# Reading side-chain swaps in a minibinder against an HP domain

The target is an HP domain-containing protein from Euteleostomi, possibly a single domain of it: MSSKVCNQIILVEEVLARLCQSTYPLEALQGRPLPQGVDPLRLEVYLSDEDFEKALEMKREEYETLPGWKQVNLKKAKGLF

The starting design is a minibinder of 76 residues: SNEQDREANRLEAMNMAFMESDHRAELAEIERKYAGDPERMAREKAAARREHRTNRRDLREFYDGFRRVYAAWRAQ

Computed backbone of the complex, before any changes:
């Protein structure tokens, strides 16, 4: 099972594909048009933890405790859609 | 495709419902907390309602933006 996450696993499961996503500079995610291939519903997953905290003004772990509608509105307010 | 739009519609509706529930709970808490101070209660409820209107607008705009991006990508 853990080998499926190893560098030899090519199968694209939704979760595994997201684990292989590149990070993007904050400016690229706040600008339009968005880079092709990014998921507009989840732009924050493409940020490093440092850029995440800079943009959203909280740690990723804190953000993950918020109700979904608060997460969405925070992203909207910070230009992450 | 159109499945992504349906997913966005479902997520928007779900998040709107949770937001409405949280808003009603917030108003009820304000009523309990400031039961002895009607003028402050009224001010706090007015502020909560203004914030709620902003939150609803932002939630709608987020999903409108998503639908526009996916529509543009389908057209390529």
């Amino acid at each position: 099972m853990s080998s499926k996450v190893c560098n030899q696993i090519i199968l694209v499961e939704e979760v595994l594909a997201r684990l292989c996503q590149s990070t993007y500079p904050l400016e690229a995610l706040q600008g339009r048009p968005l880079p092709q291939g990014v998921d507009p519903l989840r732009l924050e997953v493409y940020l490093s933890d440092e850029d995440f905290e800079k943009a959203l003004e909280m740690k990723r772990e804190e953000y993950e405790t918020l109700p979904g509608w608060k997460q969405v509105n925070l992203k909207k307010a910070k230009g992450l859609f | 495709s159109n499945e992504q739009d349906r997913e966005a519609n479902r997520l928007e509706a779900m998040n709107m419902a949770f937001m409405e529930s949280d808003h009603r709970a917030e108003l009820a808490e304000i009523e309990r907390k400031y039961a002895g101070d009607p003028e402050r209660m009224a001010r706090e409820k007015a502020a909560a309602r203004r914030e709620h209107r902003t939150n609803r607008r932002d939630l709608r705009e987020f999903y409108d933006g998503f639908r526009r991006v996916y529509a543009a990508w389908r057209a390529q």

The site has a helical part and a loop part. On the helical part, target W69 is surrounded by binder N15, M19 and D22 from helix 1, and binder N55 and L59 from helix 2. Binder helix 2 continues past target V72, N73, K75 and K76 to a nonpolar loop patch that includes target P40, L41 and F81.

Every structure here, and every verdict on whether binding rises, falls or holds, comes from computation rather than measurement. Each mutant is built on the running best and compared with it, beginning with the starting design.

## D58L and E61T

What happens when two acidic residues on binder helix 2 become leucine and threonine?

Result: The mutant is expected to be a much weaker binder. Binder D58 lay against target K76, and binder E61 formed a salt bridge with it. No reliable arrangement is predicted for the new complex, so contacts cannot show which swap does the damage.

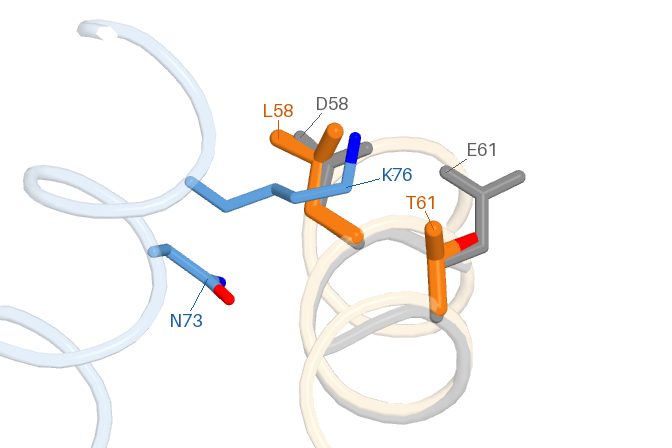
D58L and E61T, laid onto the earlier pose near target N73 and K76, with old side chains gray, new ones orange and target residues blue. Only one of the repeated predictions is pictured each time, with dashes for its possible hydrogen bonds; some don't hold up in repeat predictions, and the text doesn't count them.

## F62Y

Does adding a hydroxyl to the ring at binder position 62, on helix 2, matter?

Result: A weaker binder is expected. Phenylalanine touched target L41, V72, K75 and F81. Tyrosine keeps V72 and F81 and hydrogen-bonds to K75, but loses L41. Even with a new salt bridge from binder D58 to target K76, the trade is unfavorable, perhaps because a hydroxyl suits these mostly nonpolar surroundings poorly.

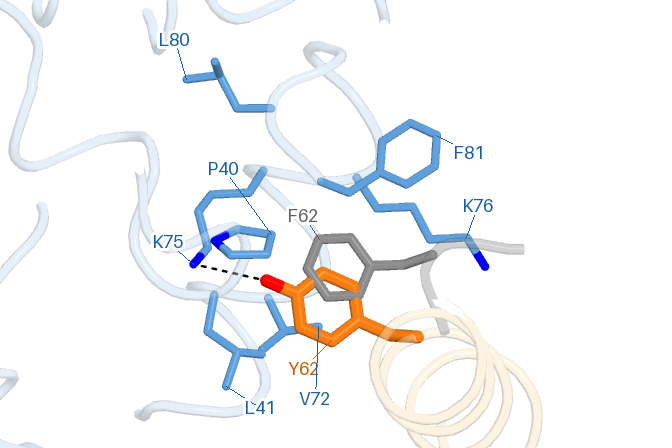
F62Y among target L41, V72, K75 and F81.

## F18E

How does the binder fare when an aromatic ring on helix 1 becomes a glutamate?

Result: This mutant is expected to be a stronger binder, and it becomes the running best. Phenylalanine only grazed target W69. Glutamate rests against target P67 and W69 and hydrogen-bonds to the backbone of G68, while binder D58 gains a salt bridge with target K76. A carboxylate can accept a bond from a backbone NH, which plausibly anchors helix 1.

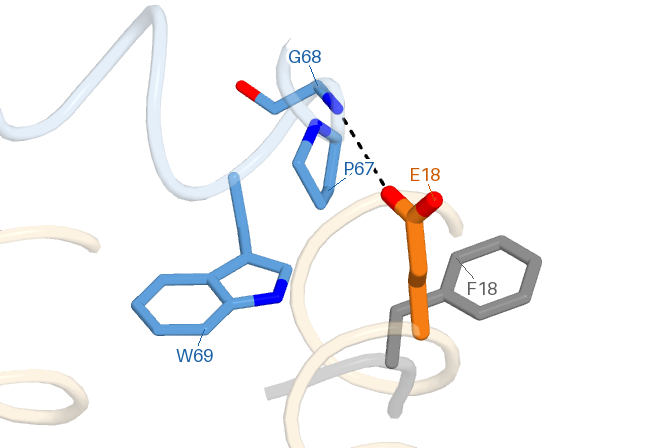
F18E beside target P67, G68 and W69.

## N15L and E18M

What if two polar residues on binder helix 1 turn nonpolar?

Result: The prediction is a much weaker binder, with no dependable placement on the target. Binder N15 had bonded to the backbone of target W69, and binder E18 to that of target G68. Neither new side chain can replace those bonds. That is a likely cause, though the two swaps cannot be separated.

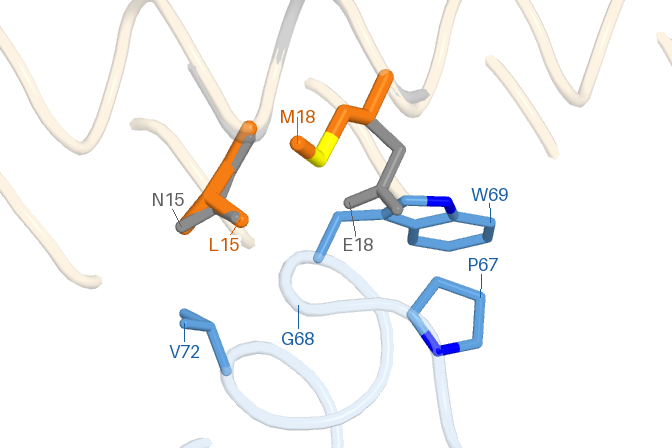
N15L and E18M, laid onto the earlier pose near target P67, G68, W69 and V72.

## L59N and F62I

What comes of putting asparagine and isoleucine in the middle of binder helix 2's contact face?

Result: The pair is expected to give a much weaker binder. Binder L59 covered target W69 and V72 and had a backbone hydrogen bond with target N73, whereas asparagine hardly reaches V72 and N73. Binder I62 retains target V72, K76 and F81 but loses K75. Thinner central packing probably outweighs new contacts from binder L11 and W73 to the target loop.

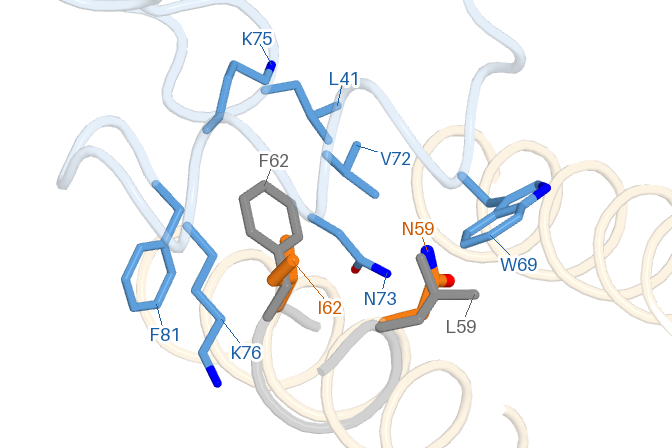
L59N and F62I with target W69, V72, N73, K75 and F81.

## N55R and D58S

How about arginine at binder position 55 with serine a turn further along helix 2?

Result: A much weaker binder is predicted. Arginine still leans on target W69 but lacks the backbone hydrogen bond that binder N55 had with target N73. Serine bonds to N73 and gives up the salt bridge to target K76. Binder N15 and L59 also lose their hydrogen bonds, suggesting a disturbance that spreads across both helices.

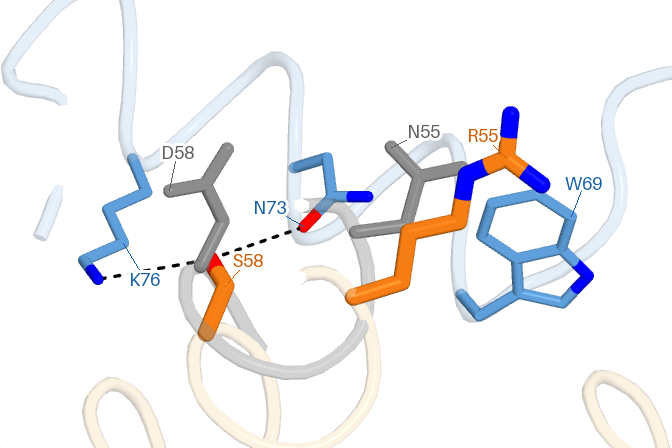
N55R and D58S near target W69, N73 and K76.

## E18R and D58E

What follows from reversing the charge at binder position 18 while lengthening the acid at 58?

Result: This mutant is expected to be a much weaker binder, and its position on the target is uncertain. Arginine cannot accept the hydrogen bond that binder E18 took from the backbone of target G68. The longer acid might also fit target K76 differently. The charge reversal is the likelier cause, but it is not tested alone.

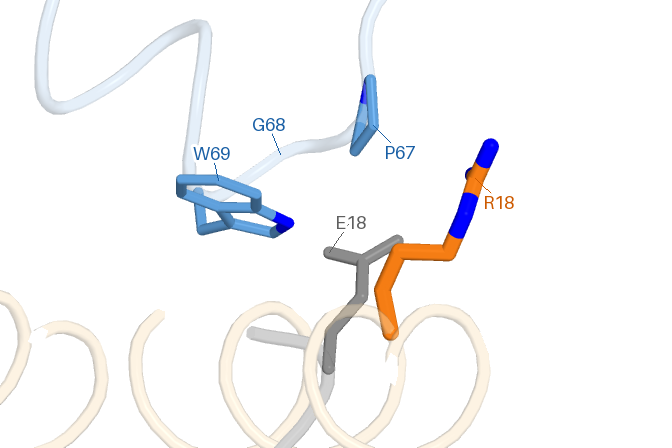
E18R beside target P67, G68 and W69.

## M19Y

Does it matter whether binder position 19, on helix 1, holds methionine or tyrosine?

Result: Tyrosine is expected to make a much weaker binder. Both side chains contact target W69, but with tyrosine, binder N15 loses its bond to that residue's backbone. The rigid ring may displace helix 1 where a flexible methionine can adapt.

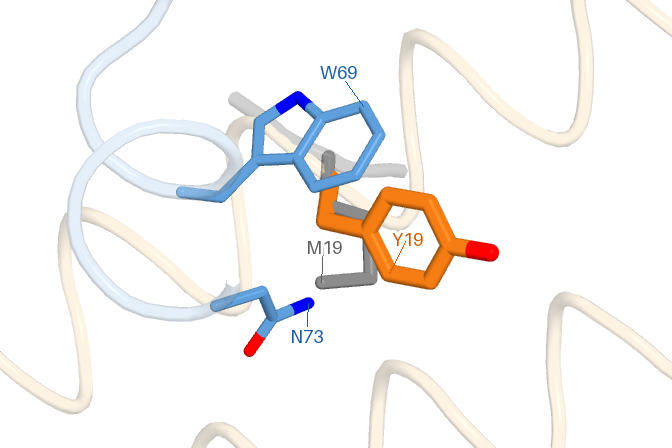
M19Y near target W69 and N73.

## D58M

What if the aspartate at binder position 58 becomes methionine?

Result: Predicted binding is about unchanged, and the swap is not kept. Methionine lies along target N73 and K76, and binder F66 and V69 gain contact with target F81. Both salt bridges to target K76, from binder D58 and E61, disappear. Added packing apparently can substitute for these charge pairs.

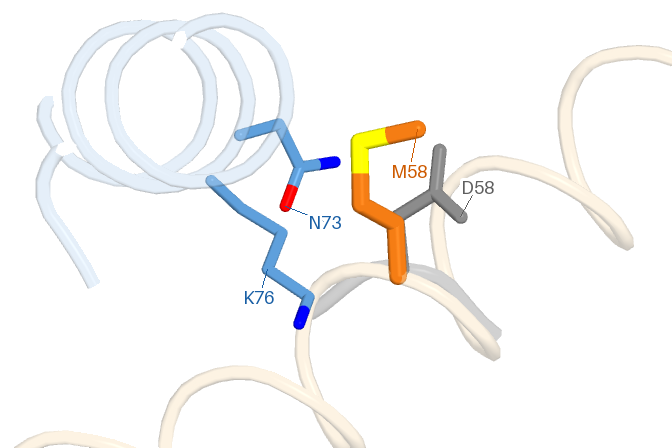
D58M beside target N73 and K76.

## L59V and F62M

How do two swaps on binder helix 2 fare when both stay nonpolar?

Result: The mutant is expected to be a weaker binder. The shorter valine keeps the backbone bond with target N73 but no longer packs against target W69 and V72. Methionine reaches the same target residues as phenylalanine did, though without a flat ring, and binder W73 gains target P40. Either swap could account for the loss.

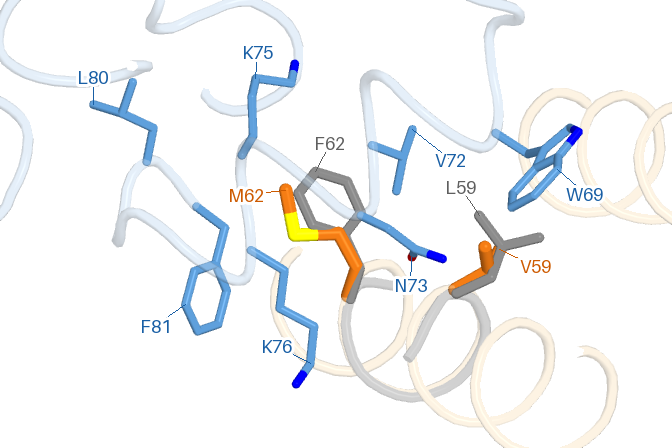
L59V and F62M among target W69, V72, N73, K75, K76 and F81.

## D58M and F66L

What happens when methionine at binder position 58 comes with leucine at 66, further along helix 2?

Result: A stronger binder is expected, and both swaps enter the running best. Binder F66 touched target P40 and L41, and leucine adds target F81. Binder L11 now meets target L41, and binder V69 meets F81. Methionine again packs along target N73 and K76 as the salt bridges go, and binder L59 slips off target W69. Since D58M alone was neutral, the gain points to F66L, whose smaller side chain may seat better on the loop patch.

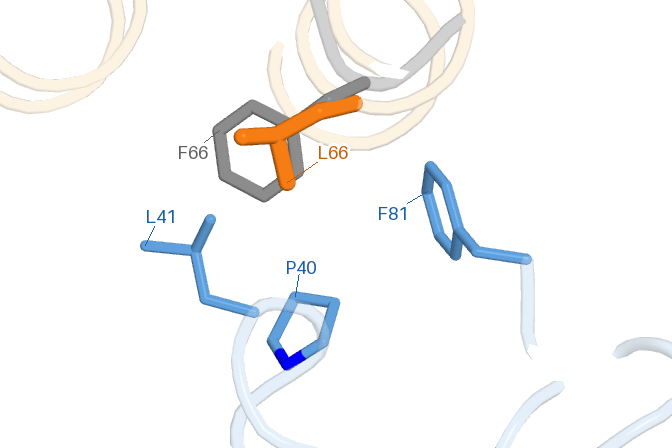
F66L against target P40, L41 and F81.

## N55H

What does histidine do in place of asparagine at binder position 55?

Result: The mutant is expected to bind about equally well, so N55 stays. Histidine preserves both the packing against target W69 and the backbone bond with target N73, which probably explains the tie. Nearby, binder M58 shifts from target K76 to A77.

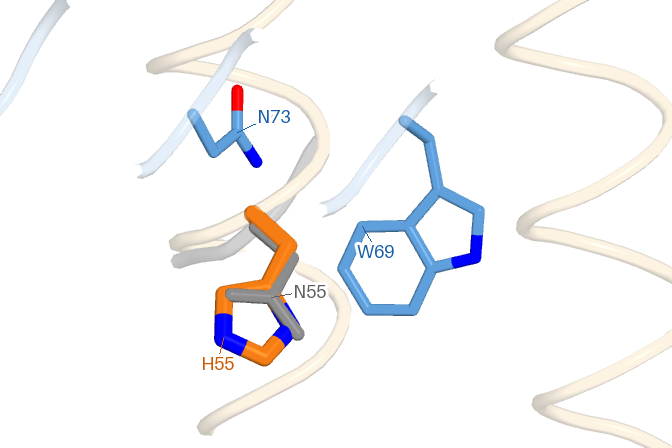
N55H beside target W69 and N73.

## L66V

What if binder position 66 shrinks from leucine to valine?

Result: This is expected to be a stronger binder, and it takes over as the running best. Valine keeps target P40, L41 and F81. The gains lie elsewhere: binder L59 regains target W69, and binder Y63 settles onto target L41 and V72. A compact residue here seems to let the rest of helix 2 draw closer.

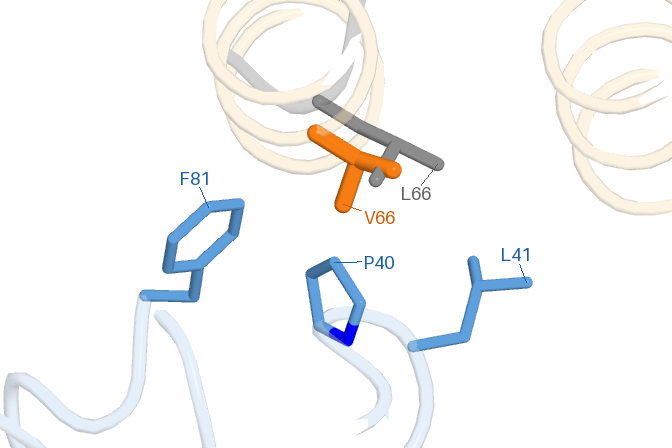
L66V against target P40, L41 and F81.

## L59T

How does a small, polar threonine compare with leucine at binder position 59?

Result: Little change in binding is predicted, and leucine is retained. Threonine gives up packing against target W69 and V72, but keeps the backbone bond with target N73 and adds another hydrogen bond to it. That may compensate in a way the earlier valine and asparagine did not.

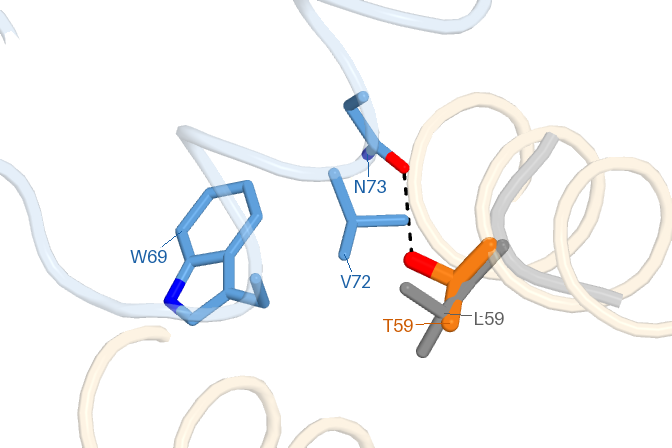
L59T near target W69, V72 and N73.

## E18L and M19L

What do adjacent leucines on binder helix 1 bring?

Result: They are expected to give a much weaker binder, for which no trustworthy complex emerges. Leucine cannot reproduce the bond from binder E18 to the backbone of target G68, and its branched shape may fit target W69 less well than binder M19 did. The share of each swap is unknown.

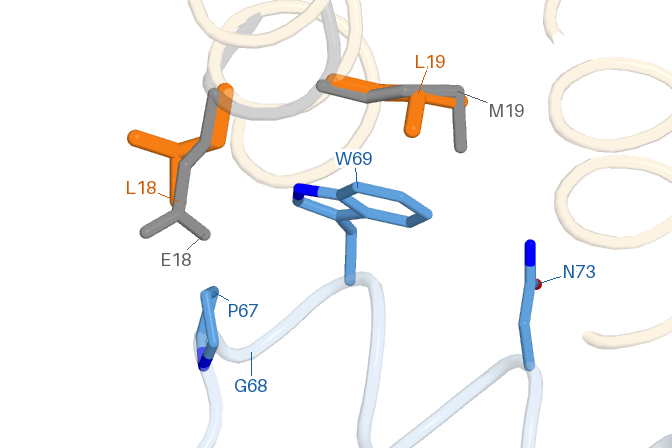
E18L and M19L, laid onto the earlier pose near target P67, G68, W69 and N73.

## L11I

Does moving the side-chain branch at binder position 11, on helix 1, make a difference?

Result: Binding is expected to stay about level, and the swap is set aside. Leucine rested on target L41, while isoleucine merely brushes target L41 and R42. This peripheral contact appears to contribute little.

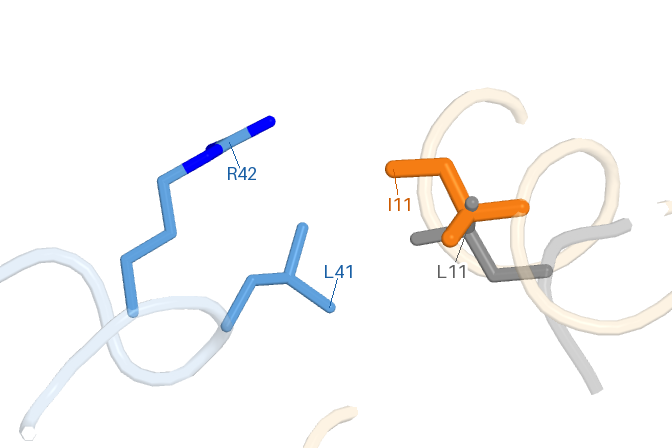
L11I beside target L41 and R42.

## G65E

What happens when a glycine on binder helix 2 acquires an acidic side chain?

Result: The mutant is expected to be a comparable binder, so glycine remains. Glycine scarcely met target F81, whereas glutamate packs against it and forms a salt bridge with target R32. Binder V69 gains target P40, and binder F62 loses target K76. The added contacts bring no clear benefit, possibly because an exposed charge pair must compete with water.

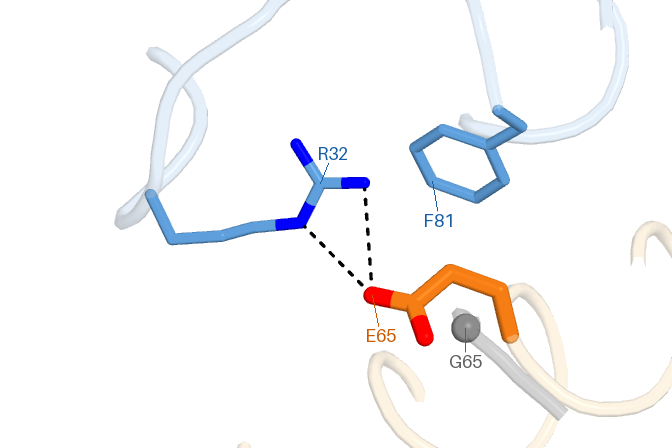
G65E near target R32 and F81.

## The overall best and what this target wants

The best design carries F18E, D58M and F66V relative to the start: SNEQDREANRLEAMNMAEMESDHRAELAEIERKYAGDPERMAREKAAARREHRTNRRMLREFYDGVRRVYAAWRAQ

It is expected to be a much stronger binder than the starting design, and its interface is predicted with confidence.

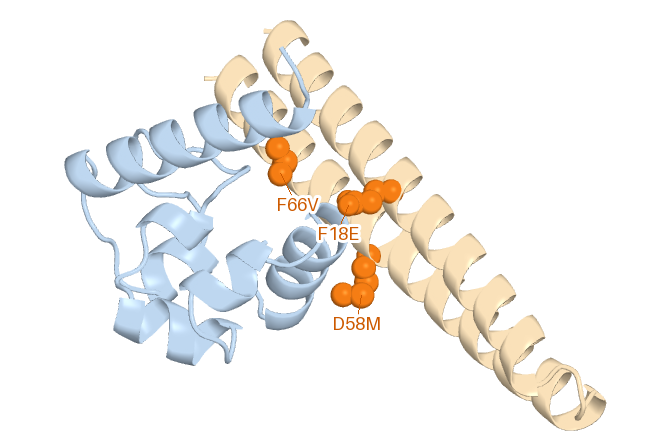
The whole final complex, with the target pale blue, the binder pale orange and the side chains that differ from the start as orange spheres.

On binder helix 1, the predictions favor side chains that hydrogen-bond to the target backbone: N15 for target W69 and E18 for target G68. A flexible binder M19 packs against target W69, and binder D22, never varied, hydrogen-bonds to it. Avoid tyrosine at 19, and be wary of replacing E18: every mutant that does so fares much worse, although each carries a second swap.

On binder helix 2, the predictions favor asparagine or histidine at 55 and leucine or threonine at 59, all of which keep hydrogen bonds with target N73. Binder position 62 does best with phenylalanine over target V72, K75 and F81. Tyrosine there is worse, as are the pairs containing isoleucine or methionine. Binder position 58 accepts aspartate or methionine, so salt bridges to target K76 appear optional when packing replaces them.

Over target P40, L41 and F81, the predictions favor a compact nonpolar residue at binder position 66, with valine ahead of leucine and leucine ahead of phenylalanine. Extra bulk there is best avoided, since it seems to hold neighboring binder residues away from the target.